User: The target is the transcription antitermination protein NusB from Aquificota.

Target sequence: MRYRKGARDTAFLVLYRWDLRGENPGELFKEVVEEKNIKNKDAYEYAKKLVDTAVRHIEEIDSIIEKHLKGWSIDRLGYVERNALRLGVAELIFLKSKEPGRVFIDIVDLVKKYADEKAGKFVNGVLSAIYKAYITSSKEEKPSLKSE

Starting minibinder: QFPLLLRDAVLAIGKAEKLVKNPELRAAAARLIRELREGPSPEEILELLKEFAKELRRGADSAKDPEDIADYAYVIRVAYDAIGFFRILLARQ

Model: All structures and outcomes here are computed, and none has been confirmed by experiment.

User: The binder's Val78, in helix 4, has no steady contact with the target. How does Val78 to Ile look for binding?

Model: Promising: predicted binding improves, and this becomes the best design so far. Ile78 rests against the target's Tyr79, probably because its extra carbon brings it within reach of the ring.

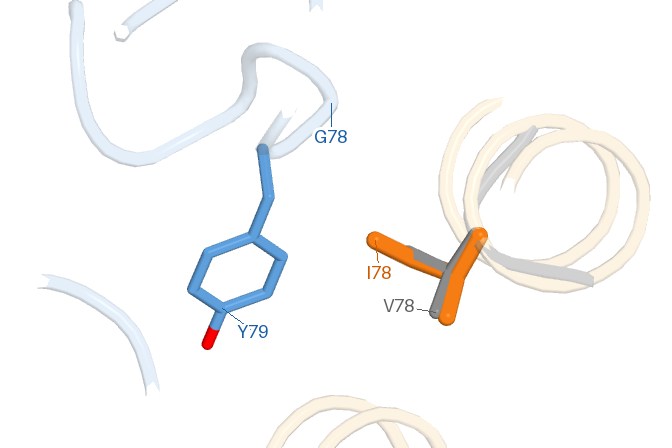
Val78 to Ile beside the target's Gly78 and Tyr79, with the old side chain gray, the new one orange and target residues blue. Only one of the repeated predictions is pictured each time, with dashes for its possible hydrogen bonds; the text goes by what most predictions agree on, which may be fewer bonds.

User: Tyr80, also in helix 4, only grazes the target's Asp116. Does the binder bind better with Tyr80 to Lys?

Model: Yes, better in the model, so the substitution is kept. Lys80 also just grazes Asp116. A positive charge near that carboxylate may help, though no salt bridge appears.

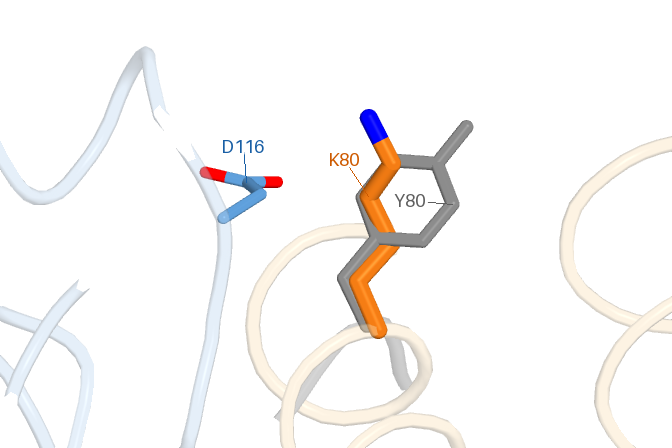
Tyr80 to Lys near the target's Asp116.

User: Arg92, at the end of helix 4, makes no steady target contact. How does Arg92 to Glu change affinity?

Model: It probably leaves predicted affinity unchanged, and Arg92 stays for now. Glu92 makes no steady contact either, which may be why reversing the charge matters little.

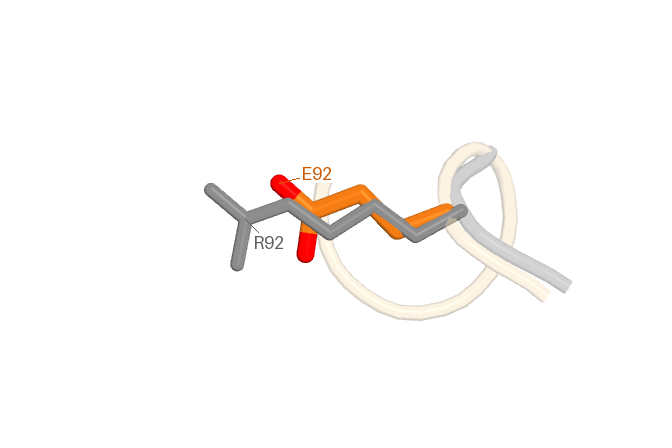
Arg92 to Glu, with no target residue close enough to draw.

User: Asp8, in helix 1, lies against the target's Leu20 and forms a salt bridge with its Arg21. Would swapping the best design so far for the Asp8 to Gly mutant be an improvement?

Model: No, a large predicted setback. Gly8 hardly reaches Leu20, and the salt bridge is gone. Losing that charge pair likely hurts, and glycine may also loosen the helix.

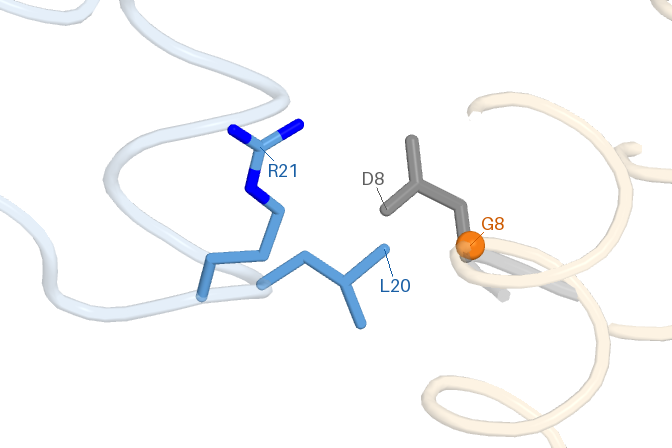
Asp8 to Gly beside the target's Leu20 and Arg21.

User: Phe85, in helix 4, nestles against the target's Leu13, Tyr16 and Tyr114. How does Phe85 to Met look?

Model: Poor; computed binding deteriorates, so Phe85 stays. Met85 still meets both tyrosines but loses Leu13. A slim, flexible chain seems to fill this hydrophobic patch less well than a ring.

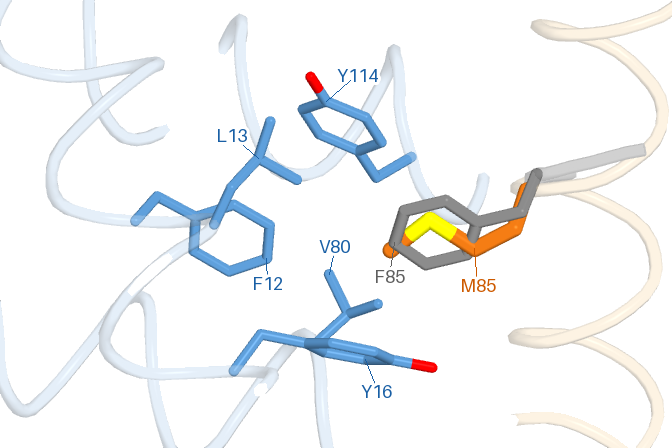
Phe85 to Met among the target's Leu13, Tyr16 and Tyr114.

User: Arg77, in helix 4, lies along the target's Gly78 and Glu81 and forms salt bridges with Glu81 and Asp116. Is binding better with Arg77 to Ala?

Model: No, it is predicted to be far worse. Ala77 only brushes Gly78. This acidic patch apparently needs a long, positive side chain, and alanine offers neither reach nor charge.

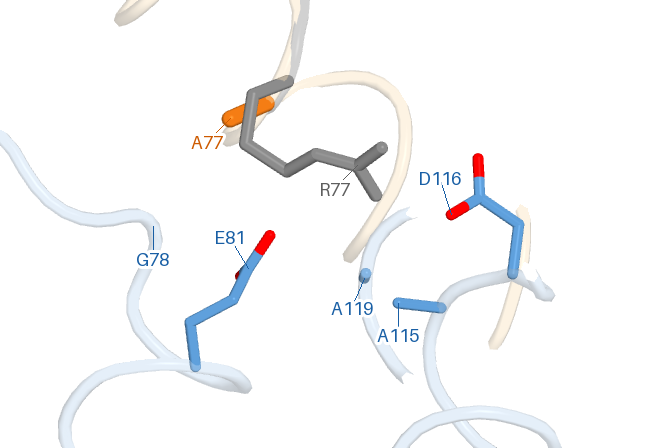
Arg77 to Ala near the target's Gly78, Glu81 and Asp116.

User: Ala12, in helix 1, sits against the target's Leu20. What does Ala12 to Leu do to affinity?

Model: It probably lowers it sharply, by the prediction. Leu12 touches the target's Leu20 and Tyr79, but the binder's Lys15 loses its hydrogen bond to the Leu20 backbone. The added bulk may wedge the helix out of position.

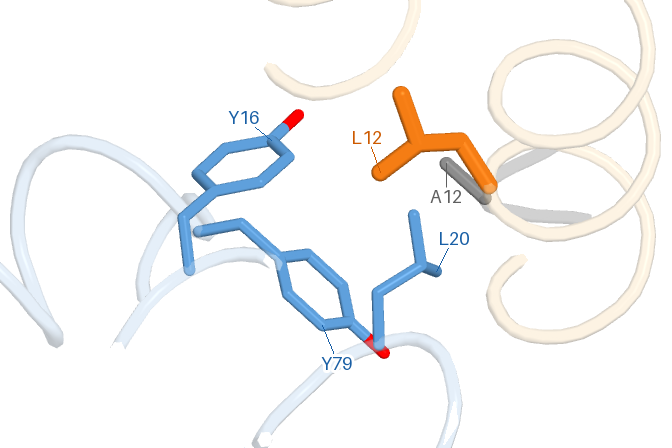
Ala12 to Leu beside the target's Tyr16, Leu20 and Tyr79.

User: In helix 4, Asp81 touches the target's Val80 and sits near the like charge of its Glu81, while Ala82 and Arg92 have no steady contacts. Would a mutant with Asp81 to Asn, Ala82 to Gln and Arg92 to Glu improve our hit?

Model: Yes, a predicted improvement, and all three are carried forward. Asn81 keeps the Val80 contact and hydrogen bonds to the target's Glu81 and the backbone of its Tyr79 and Val80. Gln82 hydrogen bonds to the target's Tyr16, while Glu92 has no steady partner. Since Arg92 to Glu changed little alone, the gain probably comes from relieved repulsion and new hydrogen bonds, though positions 81 and 82 cannot be judged separately.

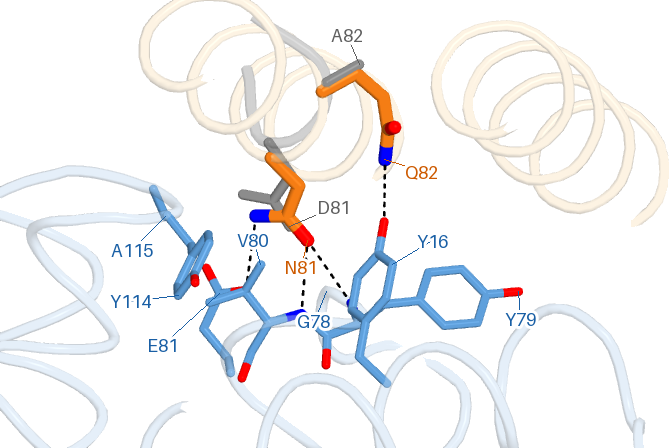
Asp81 to Asn and Ala82 to Gln near the target's Tyr16, Tyr79, Val80 and Glu81.

User: Earlier in helix 4, Ala70 skims the target's Trp72 and Arg76, Asp71 forms a salt bridge with that arginine, and Tyr74 leans on it. How do Ala70 to Trp, Asp71 to Trp and Tyr74 to Trp look together?

Model: Very poor; modelled binding deteriorates greatly. Trp70 meets the target's Trp72 and Arg76, and Trp74 touches Arg76 and hydrogen bonds to the target's Leu77 backbone. But Trp71 finds no steady partner, and the binder's Asn81 loses its bond to the target's Glu81. The lost salt bridge or crowding could be responsible; no single substitution can be blamed.

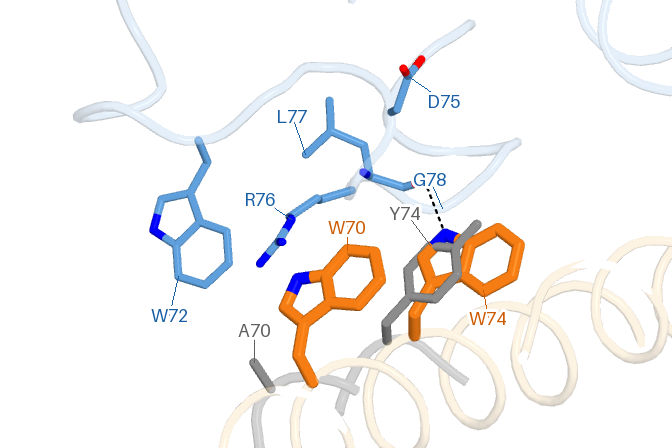
Ala70 to Trp and Tyr74 to Trp beside the target's Trp72, Arg76 and Leu77.

User: Ala12 still sits against the target's Leu20. Does the binder bind better with Ala12 to Asp?

Model: No, far worse in the model. Like leucine, Asp12 reaches the target's Leu20 and Tyr79 and costs the binder's Lys15 its hydrogen bond. The binder's Ile78 and Asn81 also lose contacts with Tyr79. With greasy and charged replacements both faring badly, size is the likely problem.

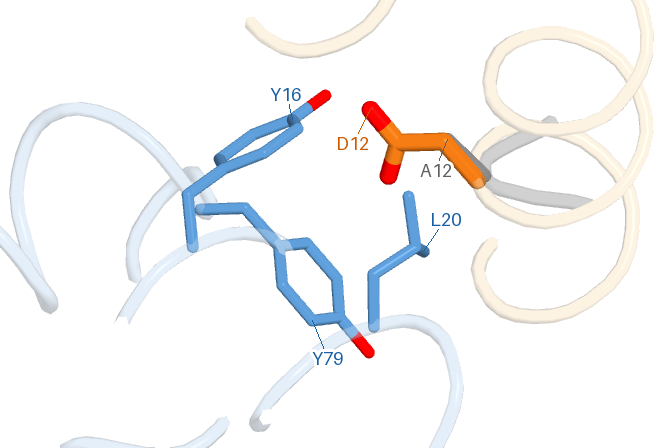
Ala12 to Asp beside the target's Tyr16, Leu20 and Tyr79.

User: How does Phe85 to Glu change affinity, replacing the ring that meets the target's Leu13, Tyr16 and Tyr114?

Model: A steep drop is expected. Glu85 keeps only Tyr114, and the binder's Arg77 and Asn81 lose their bonds to the target's Glu81. A charge presumably suits this hydrophobic patch even less than methionine does.

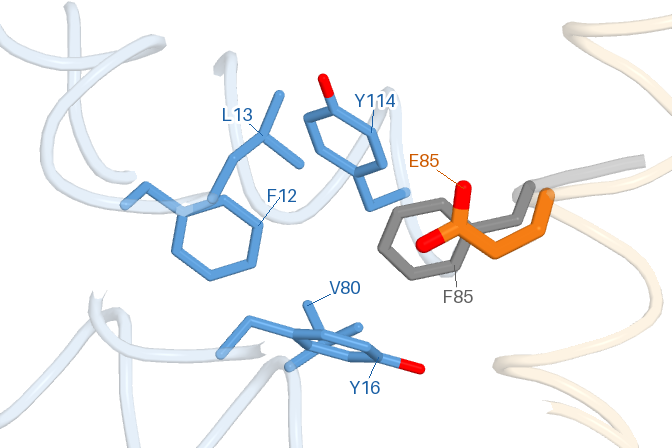
Phe85 to Glu among the target's Leu13, Tyr16 and Tyr114.

User: Asp8 contacts the target's Leu20 and Arg21, Leu19 in helix 1 grazes its Arg76, and Asn81 bonds to its Tyr79, Val80 and Glu81. Would Asp8 to His, Leu19 to Gln and Asn81 to Gly together be an improvement?

Model: No, a lateral change by the prediction, so none is kept. His8 touches the target's Arg17, Leu20 and Arg21 and hydrogen bonds to Arg21. Gln19 just brushes the target's Asp75, and Gly81 its Val80 and Tyr114. The binder's Arg77 trades its salt bridge with the target's Glu81 for a hydrogen bond to the Arg76 backbone. Gains may offset losses, with histidine perhaps standing in for aspartate.

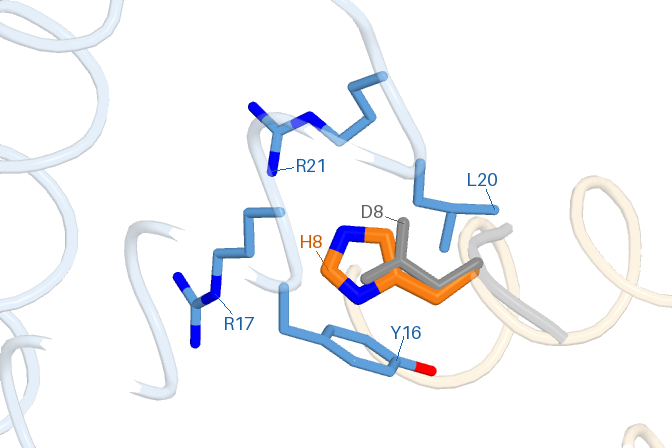
Asp8 to His near the target's Arg17, Leu20 and Arg21.

User: How does Asp8 to Ile look, replacing the residue that touches the target's Leu20 and pairs with its Arg21?

Model: Very poor; predicted binding falls a long way. Ile8 meets the target's Tyr16 instead, and the binder's Ala12 also loses Leu20. Like glycine, isoleucine offers Arg21 no polar partner, which likely explains the drop.

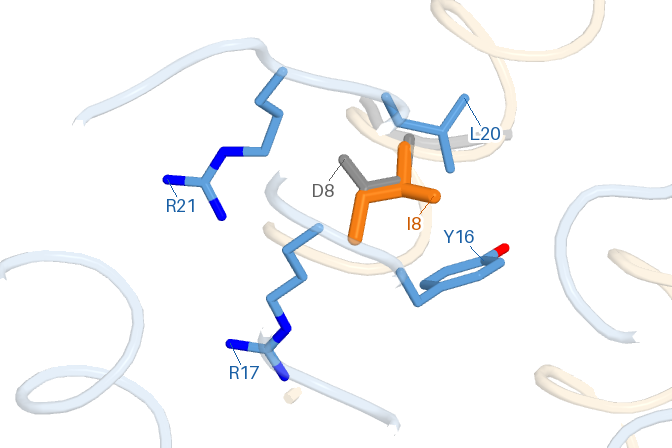
Asp8 to Ile near the target's Tyr16, Leu20 and Arg21.

User: Val20, in a binder loop, has no steady contact, Ala70 skims the target's Trp72 and Arg76, and Asn81 bonds to its Tyr79, Val80 and Glu81. Is binding better with Val20 to Thr, Ala70 to Trp and Asn81 to Arg?

Model: No, it is computed to be far worse. The mutant cannot be placed reliably on the target, so there are no contacts to interpret. Arginine may be too large for position 81, but the other substitutions could also be responsible.

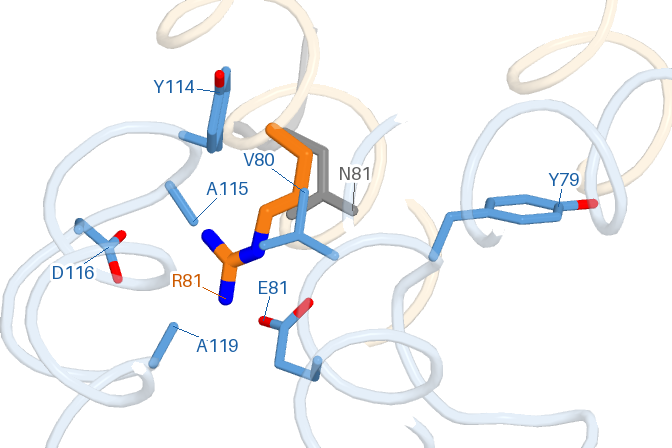
Asn81 to Arg, laid onto the earlier design's pose, near the target's Tyr79, Val80 and Glu81.

User: Glu47, in helix 3, has no steady target contact. How does Glu47 to Lys change affinity?

Model: Predicted affinity is about the same, and Glu47 stays. Lys47 is also away from the target, so its charge probably matters little.

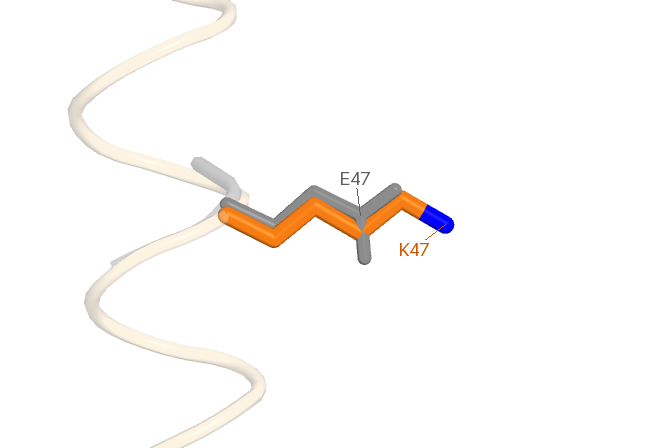
Glu47 to Lys, with no target residue near enough to draw.

User: Tyr74 leans on the target's Arg76. Would switching to the Tyr74 to Phe mutant improve our hit?

Model: No, it is a sideways move in the model, and Tyr74 stays. Phe74 keeps the contact, suggesting the hydroxyl is dispensable. The binder's Arg77 again trades the target's Glu81 for the Arg76 backbone, so that salt bridge seems replaceable.

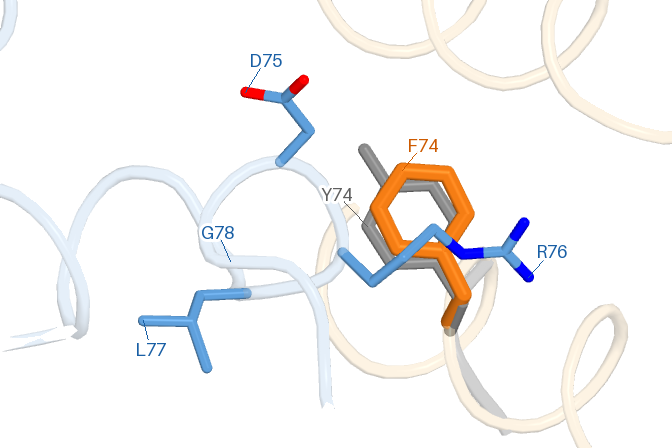
Tyr74 to Phe beside the target's Arg76 and Leu77.

User: Asp8 and its helix 1 neighbor Leu11 both contact the target's Leu20 and Arg21, while Ile88 in helix 4 rests on its Lys113 and Tyr114. How do Asp8 to Trp, Leu11 to Tyr and Ile88 to Ala look?

Model: Very poor; modelled binding deteriorates sharply. Both new rings touch Leu20 and Arg21, but the salt bridge at position 8 is gone, and Ala88 keeps only Lys113. The binder's Arg7 and Arg77 also lose salt bridges to the target's Glu23 and Glu81, respectively. The result fits a need for an Arg21 partner, though any of the substitutions could contribute.

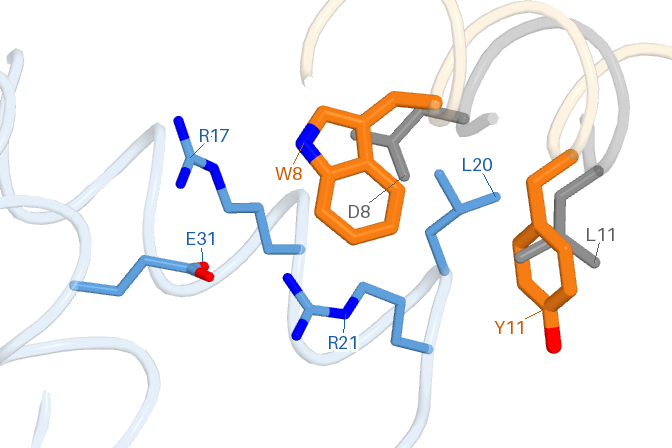
Asp8 to Trp and Leu11 to Tyr beside the target's Leu20 and Arg21.

User: Which design comes out best, and what does this target want?

Model: The best carries Val78 to Ile, Tyr80 to Lys, Asp81 to Asn, Ala82 to Gln and Arg92 to Glu. It is predicted to bind far better than the starting design, with a confidently modelled interface.

Final sequence: QFPLLLRDAVLAIGKAEKLVKNPELRAAAARLIRELREGPSPEEILELLKEFAKELRRGADSAKDPEDIADYAYVIRIAKNQIGFFRILLAEQ

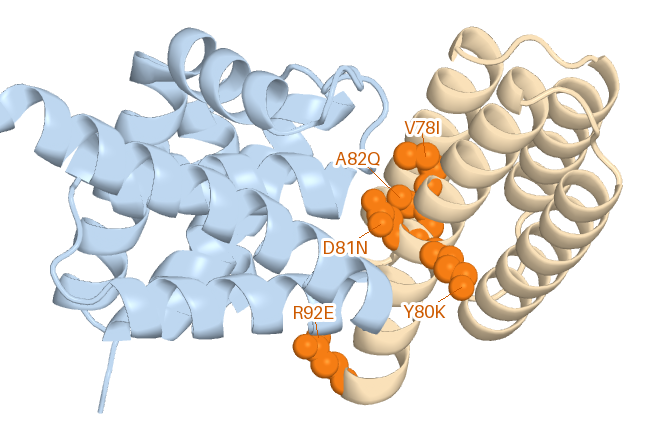
The whole final complex, with the target pale blue, the binder pale orange and side chains that differ from the start as orange spheres.

In binder helix 1, the predictions favor a polar partner for the target's Arg21 at position 8, such as aspartate or possibly histidine. They favor a small residue at 12, with Leu11 and Lys15 also holding the target's Leu20.

In helix 4, they favor arginine at 77 for the target's acidic patch around Asp116, isoleucine at 78 against its Tyr79, lysine at 80, and phenylalanine at 85 against its Leu13, Tyr16 and Tyr114. Neutral amides at 81 and 82 do well as a pair, and either tyrosine or phenylalanine serves at 74. Asp71 by the target's Arg76 and Ile88 by its Lys113 and Tyr114 look worth keeping, though neither is changed alone.

The predictions argue against glycine or a greasy residue at 8, enlarging 12, stripping Arg77, replacing the ring at 85, especially with a charge, and crowding tryptophans around the target's Arg76.